Researcher: The target is 4-hydroxyphenylpyruvate dioxygenase from Gammaproteobacteria.

Target sequence: MDAKSKVRFFDVDFEKIDESDKGIGLNRIDHMGQTVSNTDFLSAGFFYKSLFDFSIEASQDLSDIYGLVVSRVAVSPNKKIRIPLNMTNARHASASRFLNKSKGSGVQQIAFSCEDIFEVVAQVDAVHLLSIPENYYRDLDARFDLEAEFVARLQRYNLLYDRNEDGEFIHFYTLETNGVFFEVVQRLGNYDRYGEGNAFVRLAAQARHEAAKFASG

Starting minibinder: GHIRDLIRLFAAWKEDFYGLADDLDDDDDEDRRRFRRAAPDFVQFMFGQMFDALSEFDDFLEDAERRRRS

Modeller: All the structures and binding outcomes here are computed, with nothing measured at the bench.

Researcher: Would ordering W13F+A21L give me a better binder?

Modeller: No, a far worse one is predicted. In the binder's first helix, Trp13 spans the target's Ile29, Met32, Ile81 and Ile83, while the smaller Phe loses Met32 and Ile83. Leu21 newly reaches the target's Phe52. The shrunken ring may be the problem, but the mutations aren't separated.

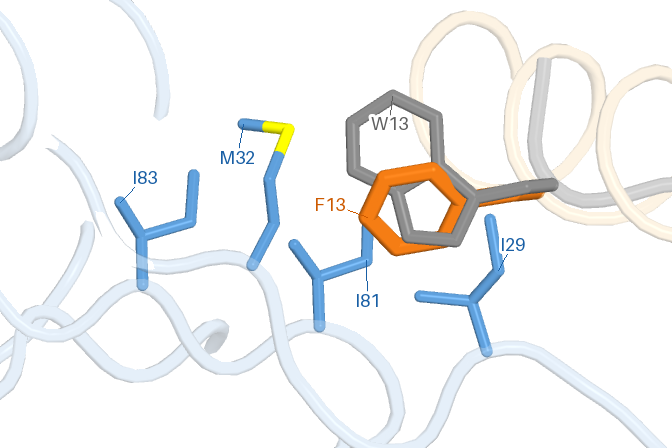
W13F beside the target's Ile29, Met32, Ile81 and Ile83, with the old side chain gray, the new one orange and target residues blue. Only one of the repeated predictions is pictured each time, with dashes for its possible hydrogen bonds; the text counts only contacts that most of the models share.

Researcher: With F42W, does the binder become less sticky?

Modeller: Yes, much less, the predictions say. Phe42, in the binder's second helix, rests against the target's Phe47 and Tyr48. Trp keeps those and adds Gln34 and Ser105, but the binder's Glu56 and Asp63 lose contacts. Perhaps the larger ring disturbs how the helix sits.

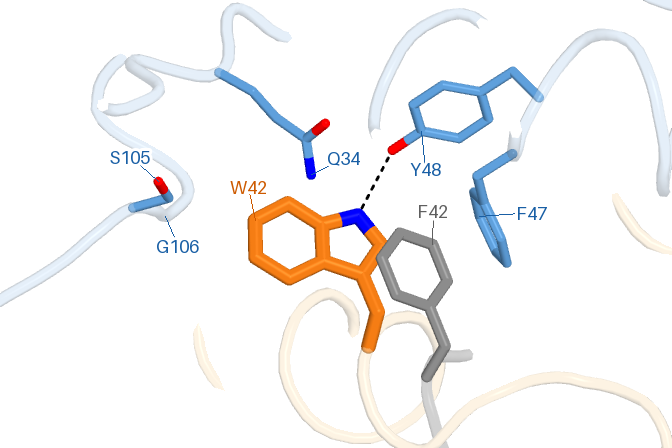
F42W with the target's Gln34, Phe47, Tyr48, Ser105 and Gly106.

Researcher: If A38I were built, would it beat the running best?

Modeller: Probably not; they'd be even. Ala38 in the second helix has no lasting contact, and Ile reaches the target's Leu51 and Phe52. Contacts come and go elsewhere, possibly cancelling that hydrophobic gain.

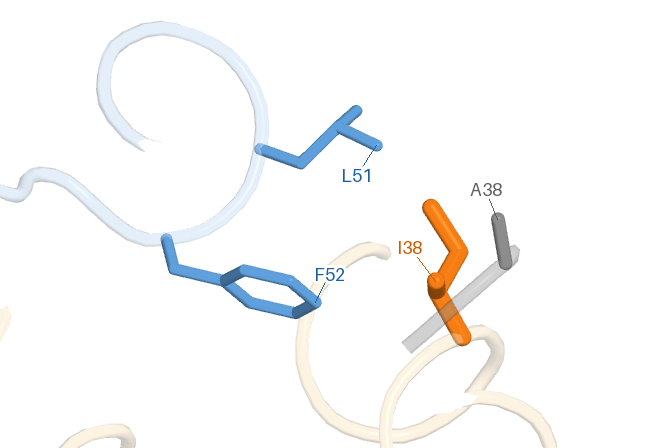
A38I near the target's Leu51 and Phe52, with the old binder overlaid on the new pose.

Researcher: What happens to binding with D5L?

Modeller: It likely goes down. Asp5 in the first helix only grazes the target's loop at Lys22 and Gly23. Leu leans on Lys22, but cannot hydrogen-bond through its side chain and may suit this polar spot poorly. The binder's distant Glu56 also loses contacts.

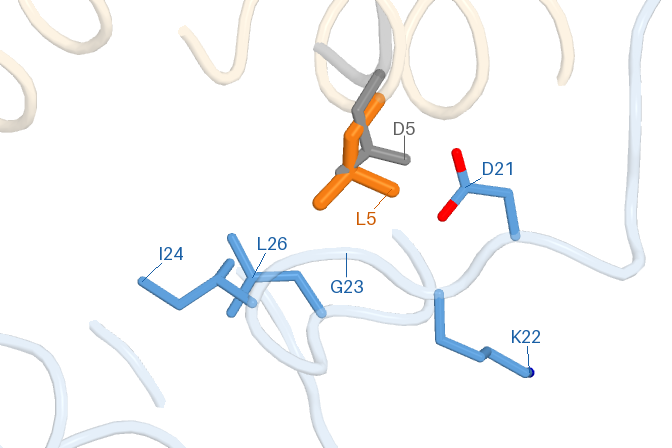
D5L with the target's Asp21, Lys22, Gly23, Ile24 and Leu26.

Researcher: Say what F35K does to the interaction.

Modeller: It is predicted to loosen it greatly. Phe35 in the second helix lies against the target's Leu51, and so does Lys. A charge beside a greasy residue could be costly, though the local contacts don't explain so large a drop.

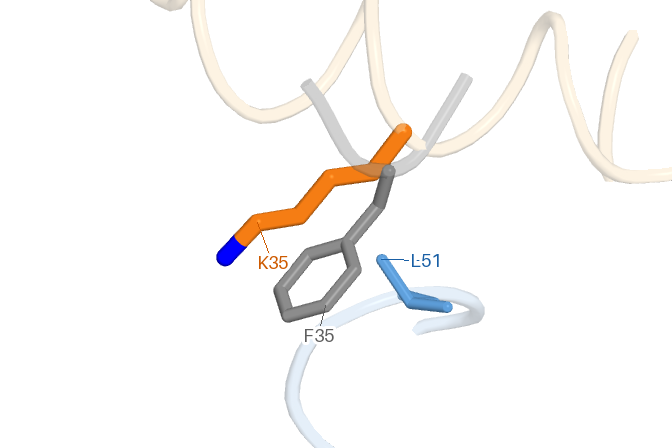
F35K beside the target's Leu51, with the old binder overlaid on the new pose.

Researcher: Would ordering F17L+F60I get me a better binder?

Modeller: Yes, a better one by prediction, and it becomes the running best. In the first helix, Leu17 keeps the target's Phe52 and trades Ile81 for Phe54. In the second, Ile60 keeps the target's His128 and Thr174 and trades Val124 for Phe182. Aliphatic side chains may nestle better among these rings, but neither mutation can be credited alone.

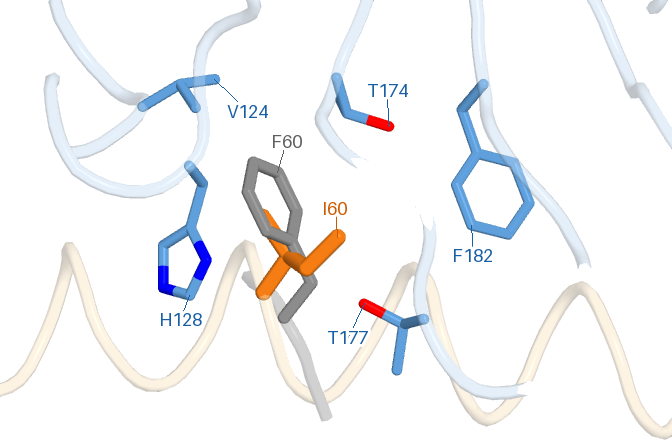
F60I with the target's Val124, His128, Thr174, Thr177 and Phe182.

Researcher: Does L20V make the binder less sticky?

Modeller: No, it's modelled as equally sticky. Leu20 in the first helix touches the target's Phe52, Phe54 and Ser76, and the shorter Val keeps only Phe52. The extra reach seems dispensable.

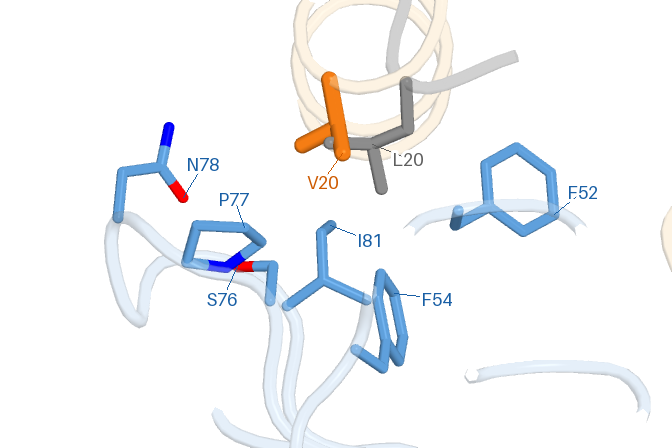
L20V with the target's Phe52, Phe54, Ser76, Pro77, Asn78 and Ile81.

Researcher: Assuming Q49K+L54A were built, would it beat the running best?

Modeller: Probably not; it would fall short. Both sit in the second helix. Gln49 hydrogen-bonds to the backbone of the target's Val107, whereas Lys merely brushes Val180. Leu54 covers the target's Ile110 and Phe112, which Ala no longer reaches. The binder shifts, and either loss could be responsible.

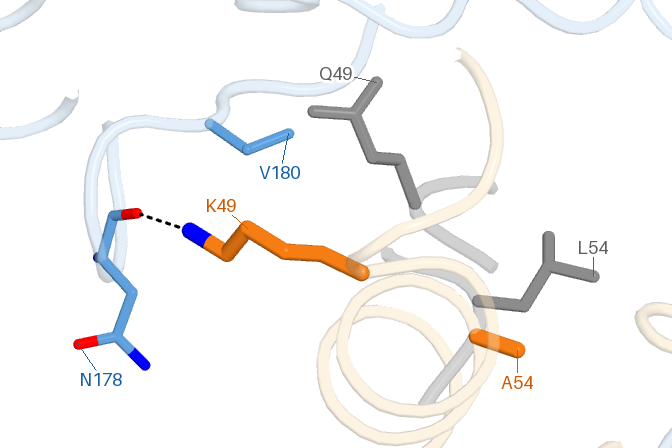
Q49K+L54A with the target's Asn178 and Val180, the old binder overlaid on the new pose.

Researcher: What happens to binding with R32S?

Modeller: It likely stays put. Arg32 in the second helix hydrogen-bonds to the backbone of the target's Ser50, while Ser finds no stable partner. The binder moves, and a new salt bridge from its Asp16 to the target's Arg28 may compensate.

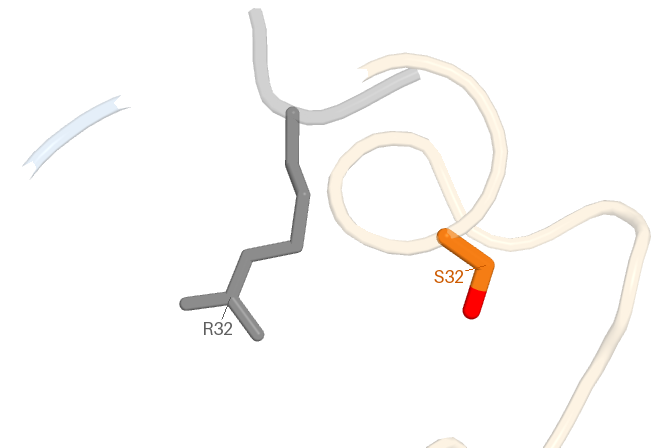
R32S with the old binder overlaid on the new pose and no target residue near enough to draw.

Researcher: Tell me what H2A does to the interaction.

Modeller: The predicted interaction loosens. His2, at the start of the first helix, only skims the target's Ile24, and Ala loses even that. So faint a contact hardly explains the result, but the binder also shifts, taking its Leu6 off the target's Phe112 and its Leu17 off Phe52 and Phe54.

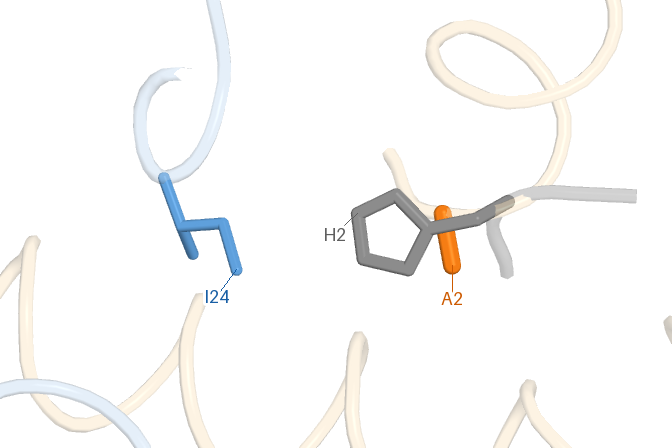
H2A beside the target's Ile24.

Researcher: Would I get a better binder by ordering F42L?

Modeller: No, expect an equivalent one. Phe42 now touches the target's Phe47, while Leu meets Tyr48 and Phe52 in a shifted pose. Given the earlier Trp mutant, this site seems to accept a smaller hydrophobic residue more readily than a larger one.

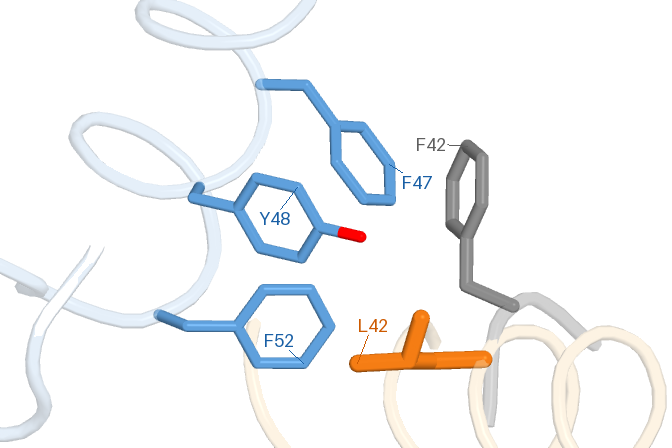
F42L with the target's Phe47, Tyr48 and Phe52, the old binder overlaid on the new pose.

Researcher: With F57H+I60E, does the binder become less sticky?

Modeller: Yes, far less in the predictions. In the second helix, Phe57 lies against the target's Phe112 and Phe182, and Ile60 against His128, Thr174 and Phe182. His57 only glances off Thr177 and Asn178, Glu60 holds nothing consistently, and the binder moves. Polar groups presumably suit this largely hydrophobic patch badly, though their separate effects are unknown.

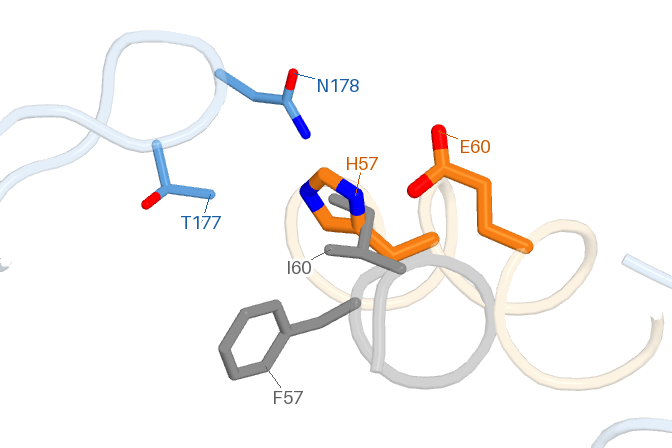
F57H+I60E with the target's Thr177 and Asn178, the old binder overlaid on the new pose.

Researcher: If F35K were built on the current running best, would it beat it?

Modeller: Probably not; they'd be even. Here Phe35 meets the target's Phe46, Ser50 and Leu51, while Lys scarcely reaches Leu51. The binder's Arg36 takes up contact with Leu51, which might compensate. Since this mutation fared far worse in the starting design, its cost seems to depend on the surrounding sequence.

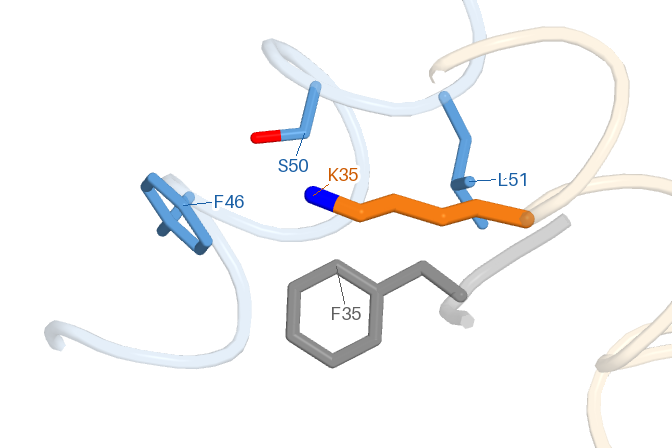
F35K with the target's Phe46, Ser50 and Leu51.

Researcher: What happens to binding with L17G?

Modeller: It likely drops sharply, and the binder can no longer be placed reliably. Gly removes the side chain lying against the target's Phe52 and Phe54, and its flexibility may also weaken the first helix.

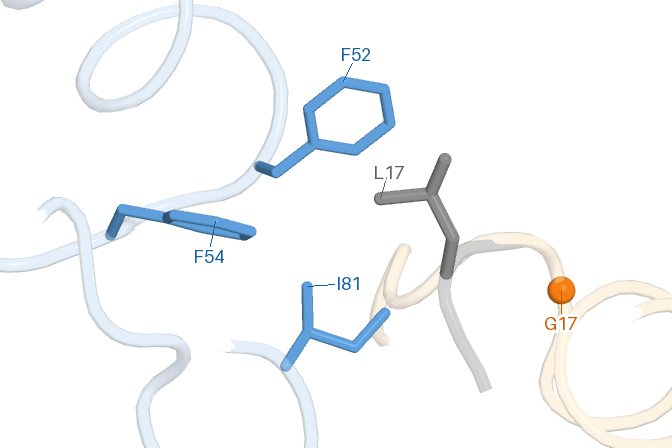
L17G overlaid on the earlier design's pose, with the target's Phe52, Phe54 and Ile81.

Researcher: Say what D5H does to the interaction.

Modeller: It tightens the predicted interaction, and this mutant becomes the running best. Asp5 just grazes the target's Gly23. His hydrogen-bonds to the backbone of the target's Asp21 and Leu26 and settles against Lys22, Gly23 and Leu26. Leu offered bulk without such bonds, so the polar ring probably matters.

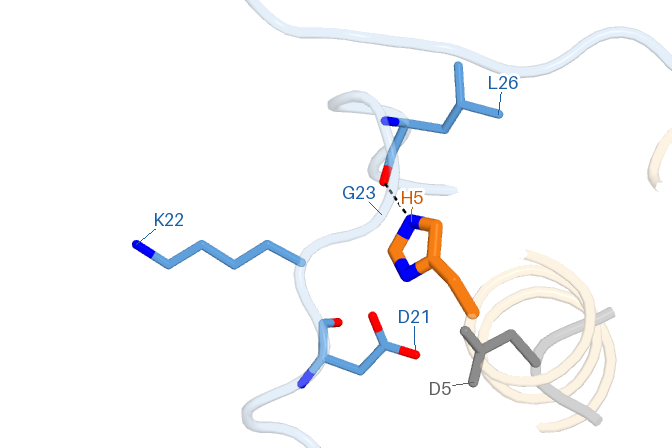
D5H with the target's Asp21, Lys22, Gly23 and Leu26.

Researcher: Would ordering E56I give me a better binder than I have now?

Modeller: No, it's computed to be equivalent. Glu56 in the second helix hydrogen-bonds to the target's Asn178 and touches Thr177, Val180 and Phe182. Ile keeps just Thr177 and Phe182, so hydrophobic contact may stand in for the bond.

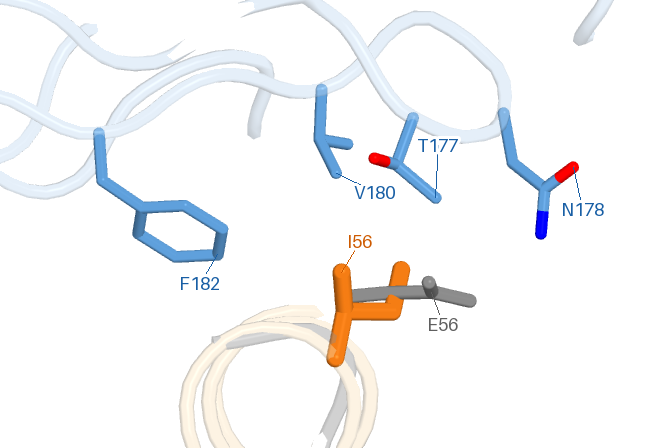
E56I with the target's Thr177, Asn178, Val180 and Phe182.

Researcher: Does R8F+F57V leave the binder less sticky?

Modeller: Yes, it's predicted to be much less sticky. Phe8 in the first helix touches the target's Ile17 and Glu19, as Arg did, and Val57 still meets the target's Phe112 and Phe182. Unchanged partners don't explain the drop. Losing the positive charge near Glu19, or the ring's broad surface at 57, might.

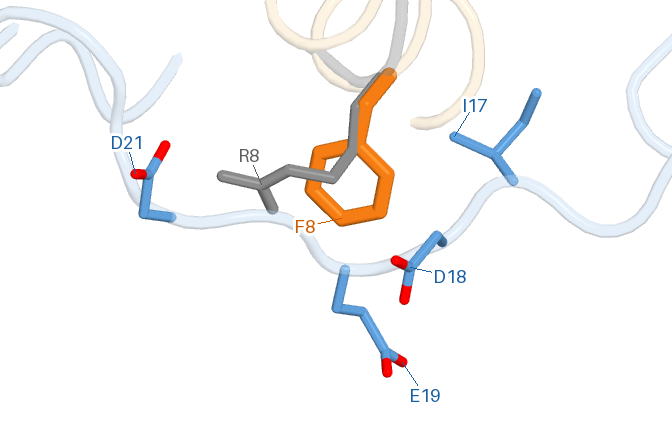
R8F with the target's Ile17, Asp18, Glu19 and Asp21.

Researcher: Which design comes out best overall?

Modeller: The one carrying D5H+F17L+F60I, which is predicted to bind better than the start, with a confidently modelled interface.

Final sequence: GHIRHLIRLFAAWKEDLYGLADDLDDDDDEDRRRFRRAAPDFVQFMFGQMFDALSEFDDILEDAERRRRS

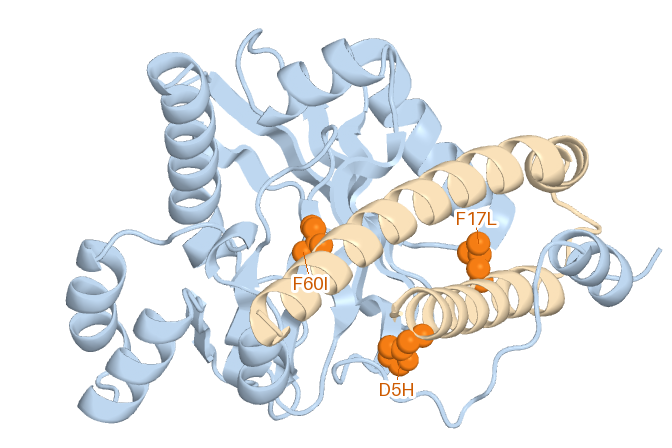
The whole final complex, with the target pale blue, the binder pale orange and side chains that differ from the start as orange spheres.

Researcher: What does this target want from a binder?

Modeller: The predictions favor hydrophobic faces on both helices, with a few well-placed hydrogen bonds. On the first, they favor His5 for the backbone of the target's Asp21 and Leu26, Trp13 over its Ile29, Met32 and Ile81, and Leu17 against its Phe52 and Phe54. On the second, they favor Phe or Leu at 42, Gln49 for the target's Val107 backbone, and Leu54, Phe57 and Ile60 across its Ile110, Phe112 and Phe182. Support for 13, 49, 54, 57 and 60 comes only from paired mutations, as does the preference for Leu over Phe at 17.

Binder positions 20, 32, 38 and 56 tolerate the substitutions tried, while Lys35 is risky. The predictions argue against Ala2, Leu5, Gly17 and Trp42 and, less certainly, against replacing Arg8, shrinking the large hydrophobic side chains at 13, 54 and 57, or making 57 and 60 polar.